Biochemist: The target is ribosomal RNA large subunit methyltransferase H from Mycoplasmatota: MAVTLLSVGKLKENYLREGVAEYAKRLAKFCTFDSIEVADVKIPDDPSPAEAAKVLETEGAAILARLPKNTLVIALAVEGGPLSSPAFADLIGEAANRGTSRICFVIGGSLGLSEAVKHASDRLLSFSPMTFPHQLMRLLFIEQLYRAFTILHHQTYHK

The starting design is a 76-residue minibinder: GKLEEIKEEIYEAIERAREVEEGSEEYKDIQQEFRNLLDELIPEVSPDDLGEVLFEIYEYNEEVFDKKREEARRRQ

Backbone model:
């Protein structure tokens, strides 16, 4: 199984890059993991609805241009269904059982995802009712992906 | 210590968020408090531990809101 994380923006802090790299290394025994970053758009302080819509549209177009073909696309969005760690593992396991070989998860920028990206996605999932800053969501996501694979493989994952 | 005090404040914010209507102004204020507390937390955690600390907070958040959804279904 190949898993791609498509996200908006670069990780700005070294501790985030190091944390993500560690989990990517651990994932290598379970899947082929790859990360694609598209450029974020600068956001004015307290943006108007029109300014927010323009940022989302621009970031959305960049995402759509990079979506892999023949891939199950799952967008992380607040309006998606809530997802426990076992339910996330089940989602991945069921995709594998159906013969799905490629999954792309999409994380938006600080304003989230455009409607065009959500419409192009096969599923919407929400990881947290209380929203994390989007940079931290990338670290949280890859930890959750690793945890899901340890569940699928009946491995003990201790902190 | 300071780390544990910040974590307690985060957990309290999550508990308060459970008790208000999602999408309300009060909920949005608590969301901002939650994000501000995460910013205070980051320098108190070594980079090697940050992923696991964030997961602990996420897991608490999920557990609290899972109970909220379960209670809502039972009121049917």
């Amino acid at each position: 199984m190949a898993v791609t994380l498509l996200s908006v923006g670069k990780l700005k802090e070294n501790y985030l890059r190091e944390g993500v790299a560690e989990y990517a290394k651990r994932l290598a025994k379970f899947c082929t993991f790859d990360s694609i970053e598209v450029a974020d758009v600068k956001i004015p302080d307290d943006p108007s609805p029109a300014e927010a819509a323009k940022v989302l549209e621009t970031e959305g177009a960049a995402i759509l241009a990079r979506l892999p073909k023949n891939t199950l696309v799952i967008a992380l969005a607040v309006e998606g269904g809530p997802l426990s760690s076992p339910a996330f593992a089940d989602l991945i396991g069921e995709a594998a059982n159906r013969g799905t070989s490629r999954i792309c998860f999409v994380i938006g920028g600080s304003l989230g995802l455009s409607e065009a990206v959500k419409h192009a996605s096969d599923r919407l999932l929400s990881f947290s009712p209380m929203t994390f800053p989007h940079q931290l969501m990338r670290l949280l996501f890859i930890e959750q992906l690793y945890r899901a694979f340890t569940i699928l493989h009946h491995q003990t994952y201790h902190k | 210590g300071k780390l544990e005090e910040i974590k307690e404040e985060i957990y309290e914010a999550i508990e308060r968020a459970r008790e208000v209507e999602e999408g309300s102004e009060e909920y949005k204020d608590i969301q901002q408090e939650f994000r501000n507390l995460l910013d205070e937390l980051i320098p108190e955690v070594s980079p090697d531990d940050l992923g696991e600390v964030l997961f602990e907070i996420y897991e608490y958040n999920e557990e609290v809101f899972d109970k909220k959804r379960e209670e809502a279904r039972r009121r049917q």

Where do they meet?

Structural biologist: The binder's second and third helices cover a target loop running from Phe127 to Pro133 and a helical surface bearing Tyr15, Leu136, Leu139 and Leu140, with polar Glu143, Gln144 and Arg147 alongside. Every structure and every verdict on binding here is computed rather than measured. Each round mutates the parent, the best binder so far.

Biochemist: Is Phe55→Tyr bad news for binding?

Structural biologist: No, the prediction is good news, and this becomes the parent. Both rings reach from helix 3 to the target's Glu143, Gln144 and Arg147. A hydroxyl may suit those polar surroundings, though no new hydrogen bond explains the gain.

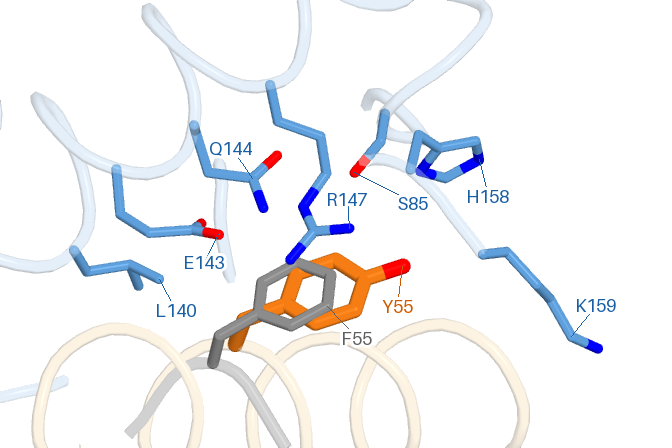
Phe55→Tyr, with the old side chain gray, the new one orange, and target residues including Glu143, Gln144 and Arg147 blue. Each close-up shows one of several predicted models, with close polar atoms joined by dashes; the description keeps to bonds found in a majority of the models.

Biochemist: Should Tyr55→Leu with Phe65→Asp bind worse than the parent?

Structural biologist: Yes, it is predicted to be far worse, with no reliable placement on the target. Helix 3 gives up both the ring beside target Arg147 and the ring against target Pro129 and Met130. Either loss could be responsible.

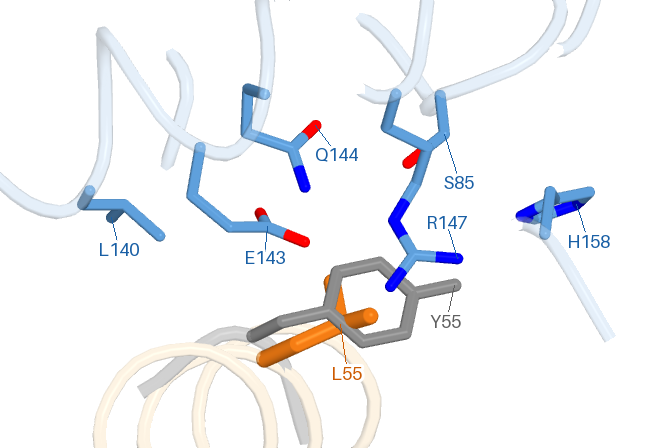
Tyr55→Leu beside target Glu143, Gln144 and Arg147.

Biochemist: How does Arg69→Leu alter recognition?

Structural biologist: Predicted recognition worsens. This helix 3 arginine rests on target Pro82, whereas leucine, perhaps too short, finds no lasting partner. Binder Gln31 also loses its hydrogen bond to target Thr131.

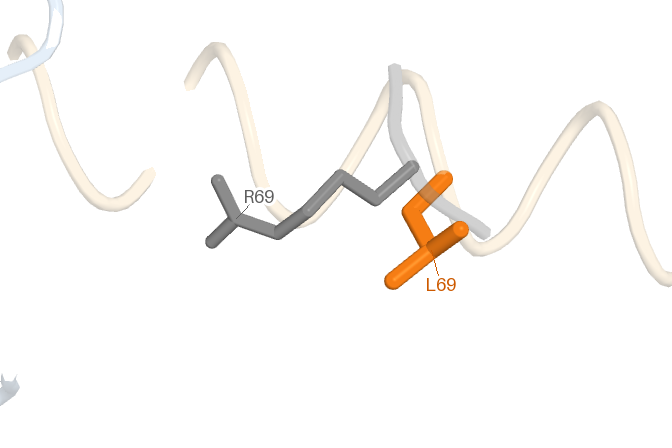
Arg69→Leu, with the old binder overlaid on the new pose and no target residue near enough to draw.

Biochemist: What is the net effect of Leu54→Met?

Structural biologist: A net loss in modelled binding. From helix 3, leucine touches target Phe132, Leu136 and Leu139, and methionine lets go of Leu139. The branched shape probably fits this hydrophobic patch better.

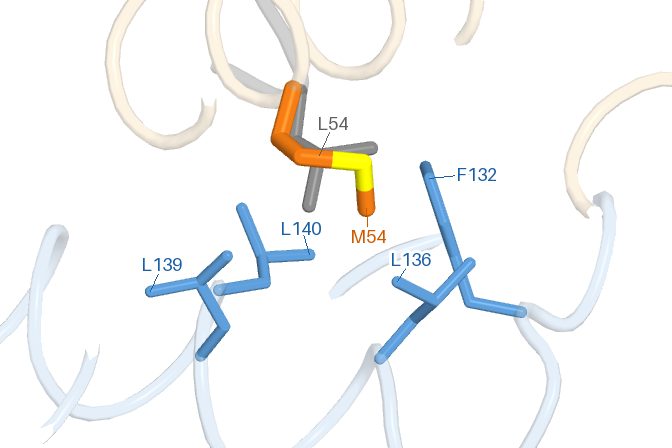
Leu54→Met among target Phe132, Leu136, Leu139 and Leu140.

Biochemist: Is Leu38→Met expected to enhance or reduce affinity?

Structural biologist: It is expected to do neither, so the parent stays. This helix 2 position keeps target Phe132 and Leu136 and adds Pro133, suggesting that either nonpolar side chain covers the spot adequately.

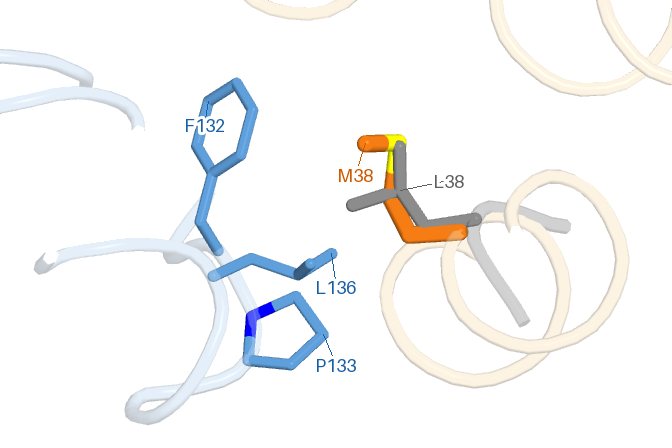
Leu38→Met against target Phe132, Pro133 and Leu136.

Biochemist: Does Gly51→Arg with Glu62→Phe spell trouble?

Structural biologist: Yes, predicted binding weakens. Both helix 3 residues originally just graze the target. Arginine now hydrogen-bonds to target Tyr23 but approaches the like charge of Arg26, while phenylalanine meets target Leu83 and Ser84. Several contacts elsewhere disappear, so repulsion or crowding may outweigh the additions.

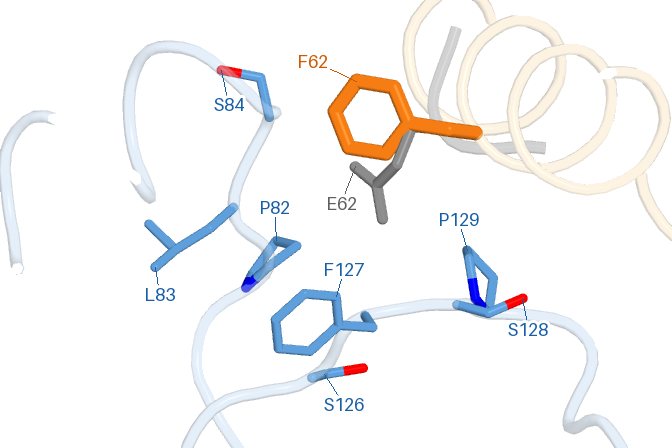
Glu62→Phe near target Pro82, Leu83 and Ser84.

Biochemist: Should Gly51→Ala bind less well than the parent?

Structural biologist: No, it is predicted to bind better, and it is carried forward. Alanine settles against target Tyr23, Leu139 and Glu143, which glycine only skims. Its methyl group plausibly fills a small gap and may also steady the helix.

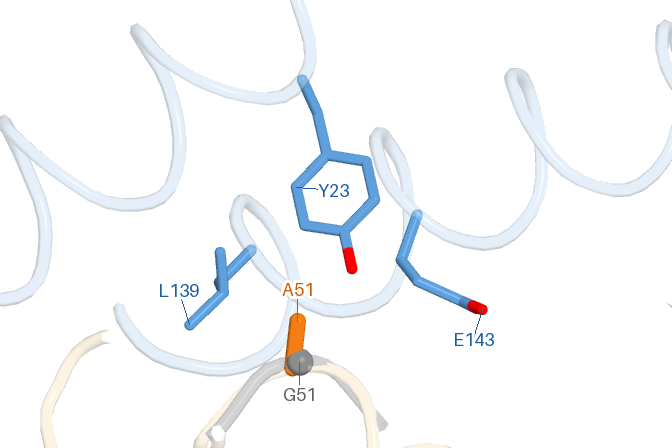
Gly51→Ala facing target Tyr23, Leu139 and Glu143.

Biochemist: What do Tyr27→Phe and Asp39→Tyr together do to recognition?

Structural biologist: It improves in the model, and both helix 2 mutations join the parent. Position 27 loses its hydrogen bond to the backbone of target Pro129 and its contact with Met130, but lies against Pro129, while binder Gln31 takes over that bond. Tyr39 reaches target Pro133, where aspartate had no stable partner. Neither mutation can be credited alone.

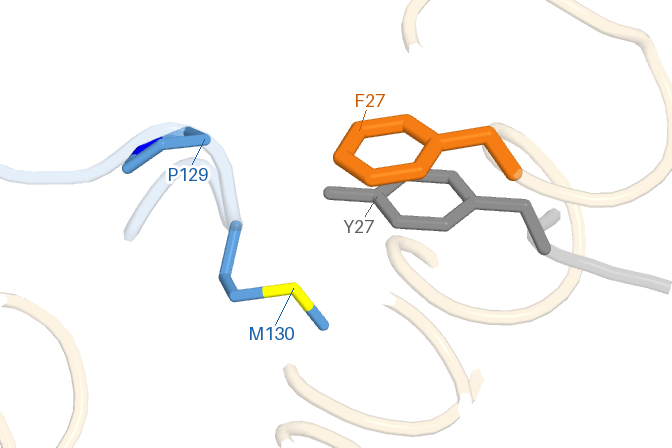
Tyr27→Phe beside target Pro129 and Met130.

Biochemist: On balance, what comes of Tyr58→Lys with Arg69→Leu?

Structural biologist: No net change in predicted binding, and neither is kept. On helix 3, Tyr58 hydrogen-bonds to the backbone of target Leu83 and Ser85. Lysine bonds to target Ser85 and Gln144 and still lies along Phe127 and Leu140. Leu69 again loses target Pro82. Since that mutation alone hurts an earlier parent, lysine may be compensating.

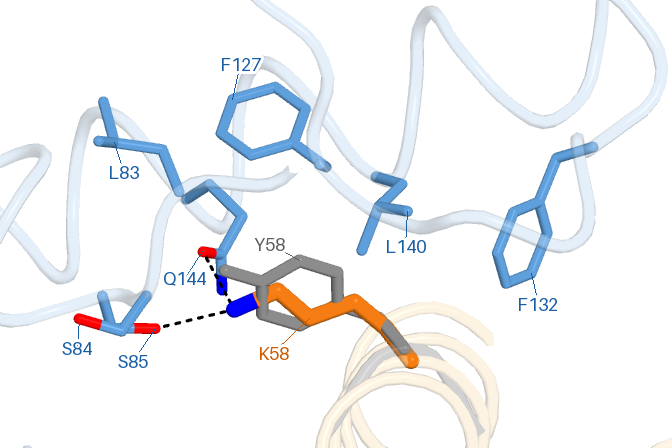
Tyr58→Lys among target Ser85, Phe127, Leu140 and Gln144.

Biochemist: Would Arg35→Gln with Phe65→Val raise or lower affinity?

Structural biologist: It is expected to lower it sharply. On helix 2, Gln35 still hydrogen-bonds to target Thr131 and touches Pro133, but Val65 loses the ring's hold on target Pro129 and Met130. Binder Phe27 and Arg69 lose contacts too. I suspect the missing ring, though the pair cannot establish that.

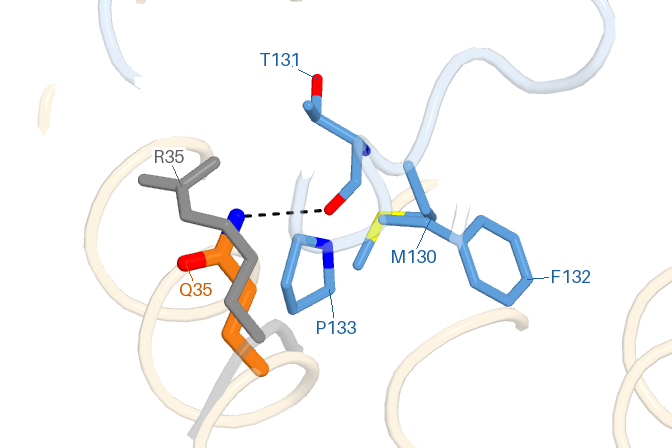
Arg35→Gln near target Thr131 and Pro133.

Biochemist: Is Lys28→Glu bad news?

Structural biologist: Neither good nor bad in the prediction, so the parent stands. Neither residue at this helix 2 position holds a contact with the target, which may be why reversing the charge matters little.

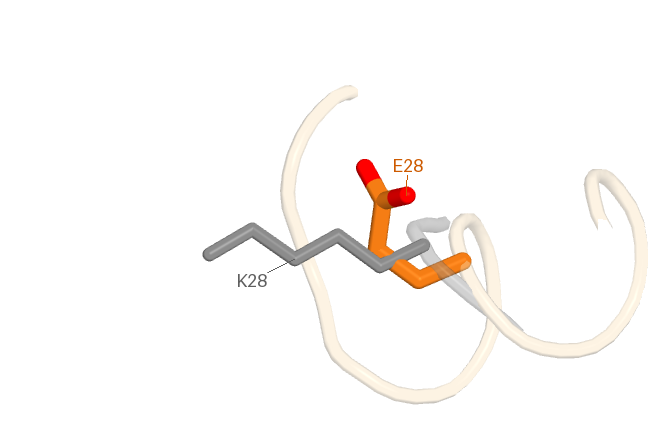
Lys28→Glu, with no target residue close enough to show.

Biochemist: Should Leu38→Phe weaken binding relative to the parent?

Structural biologist: No, predicted binding is about the same, and leucine stays. Both touch target Phe132, Pro133 and Leu136. As with methionine, the position seems to accept another hydrophobic shape without profiting from it.

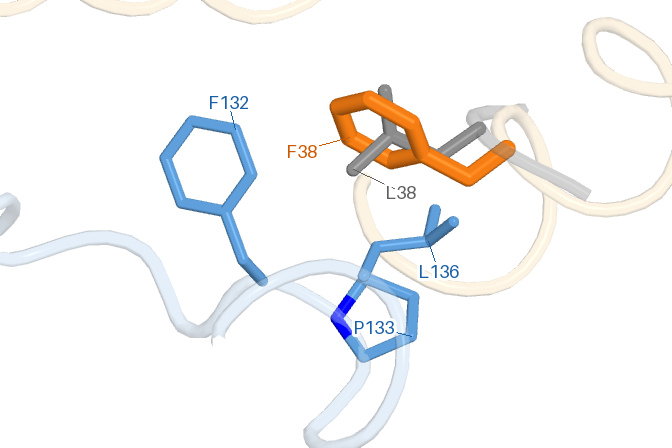
Leu38→Phe against target Phe132, Pro133 and Leu136.

Biochemist: How does recognition respond to Ala13→Met with Phe27→Ile?

Structural biologist: It becomes far worse in the model. Position 13, on helix 1, only brushes target Met130 either way, while Ile27 loses the contact with target Pro129. A ring's reach may matter there, although the larger Met13 could also disturb the binder's own packing.

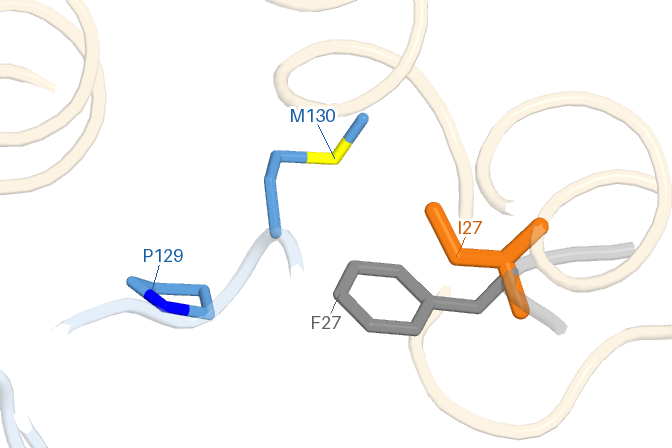
Phe27→Ile beside target Pro129 and Met130.

Biochemist: What is the net result of Phe34→Gln?

Structural biologist: A large predicted loss in binding. Phe34 extends from helix 2 onto target Met130, Thr131 and Phe132, and with glutamine no dependable bound arrangement emerges. A flexible amide probably cannot replace that broad, flat surface.

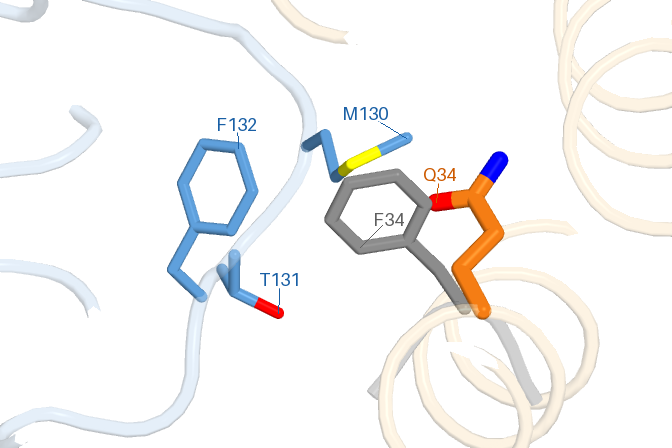
Phe34→Gln at target Met130, Thr131 and Phe132.

Biochemist: Is Tyr55→Asp likely to enhance affinity or reduce it?

Structural biologist: A reduction is expected. Tyrosine lies against target Gln144 and Arg147. Aspartate hydrogen-bonds to the former and forms a salt bridge with the latter, but sits near negatively charged target Glu143. Repulsion and the lost ring may cost more than those bonds repay.

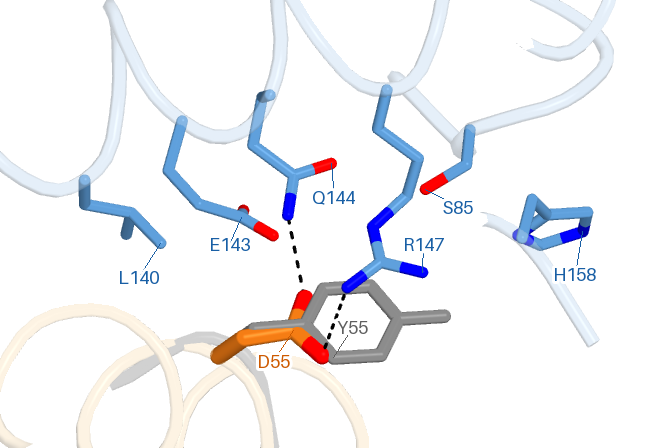
Tyr55→Asp beside target Glu143, Gln144 and Arg147.

Biochemist: Is Phe34→His with Tyr39→Phe bad for binding?

Structural biologist: No, it is predicted to be neutral, and the parent is retained. His34 keeps target Met130 and Phe132 and hydrogen-bonds to the backbone of Thr131, while Phe39 still covers target Pro133. Preserving both rings may be what preserves the fit.

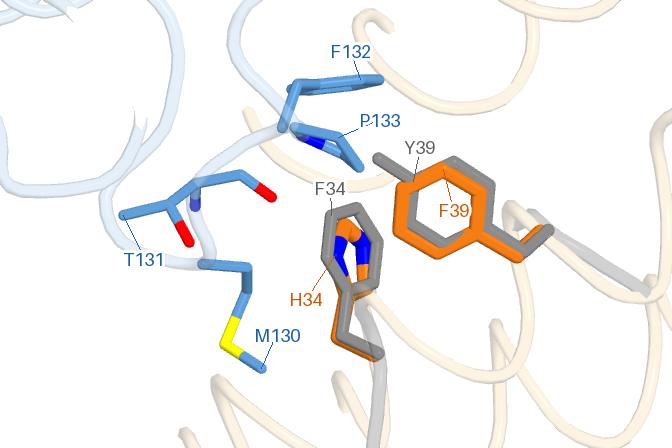
Phe34→His and Tyr39→Phe along target Met130, Thr131, Phe132 and Pro133.

Biochemist: Should Phe34→Leu bind worse than the parent?

Structural biologist: Yes, far worse by prediction. Without the ring on the target loop, the binder again has no trustworthy pose. Taken with glutamine and histidine, this suggests that aromatic shape matters more here than hydrophobicity alone.

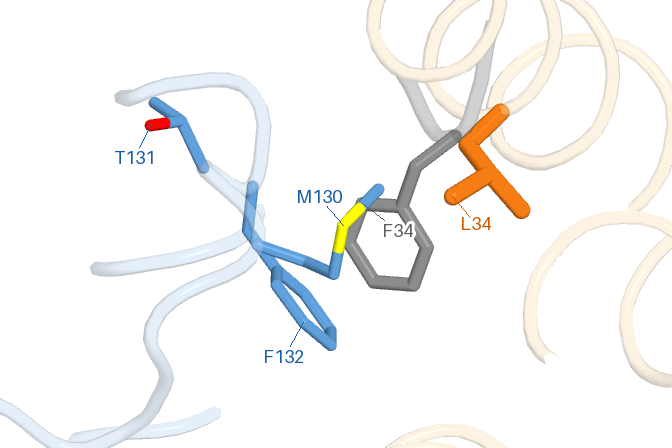
Phe34→Leu at target Met130, Thr131 and Phe132.

Biochemist: How do Ile42→Trp and Tyr58→Ser change recognition?

Structural biologist: Modelled recognition worsens. On helix 2, Trp42 keeps target Tyr15 and Leu136, adds Leu16 and Gln135, and hydrogen-bonds to Tyr15. Ser58 touches target Phe132 and Leu140 but loses tyrosine's backbone bonds and its contacts with target Phe127 and Gln144. Those losses may dominate, though tryptophan's bulk could contribute.

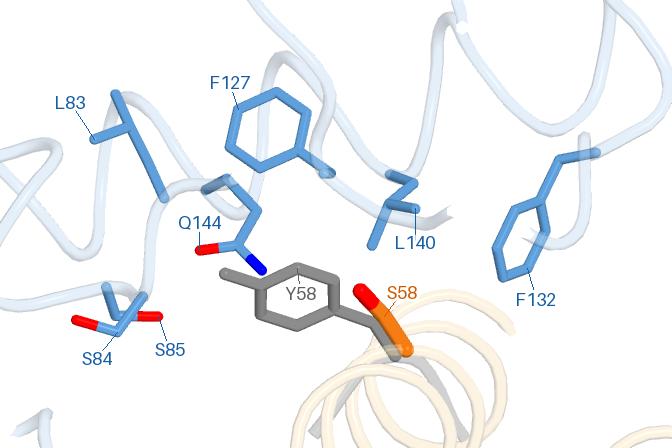
Tyr58→Ser among target Leu83, Ser85, Phe127 and Leu140.

Biochemist: What is the overall effect of Asn61→Ile?

Structural biologist: No net effect on computed binding, so it is not adopted. This helix 3 position trades a hydrogen bond with target Ser128 for nonpolar contacts with target Pro129, Met130 and Phe132, apparently an even exchange.

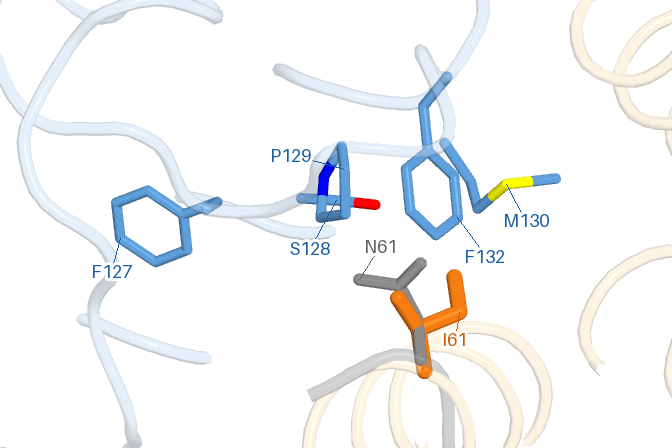
Asn61→Ile near target Ser128, Pro129, Met130 and Phe132.

Biochemist: Which design comes out best?

Structural biologist: The one carrying Tyr27→Phe, Asp39→Tyr, Gly51→Ala and Phe55→Tyr. Its interface is confidently modelled, and it is predicted to bind far better than the starting design: GKLEEIKEEIYEAIERAREVEEGSEEFKDIQQEFRNLLYELIPEVSPDDLAEVLYEIYEYNEEVFDKKREEARRRQ

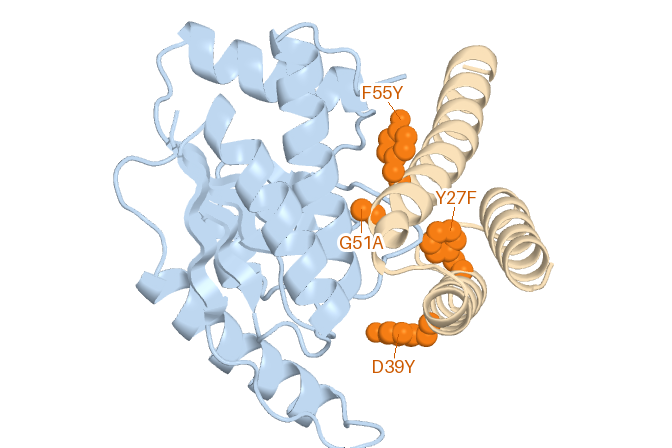
The final complex, with the target pale blue, the binder pale orange and side chains that differ from the start as orange spheres.

Biochemist: So what does this target want from a binder?

Structural biologist: The predictions favor aromatic rings around the target's Pro129 to Pro133 stretch. The evidence is clearest at binder position 34, while that for 27, 39 and 65 comes from paired mutations. Against the target's helical surface, they favor a small alanine at binder position 51, leucine at 54 and tyrosine at 55. Position 58 appears to need a long side chain that both packs and hydrogen-bonds, and arginine at 69 usefully reaches target Pro82. Position 38 accepts several hydrophobic residues, 61 takes asparagine or isoleucine, and 28 takes either charge.

They argue against replacing the interface rings with small or aliphatic residues, and probably against placing like charges near target Glu143 or Arg26. Extra contacts alone do not ensure better predicted binding, particularly when existing ones are lost along the way.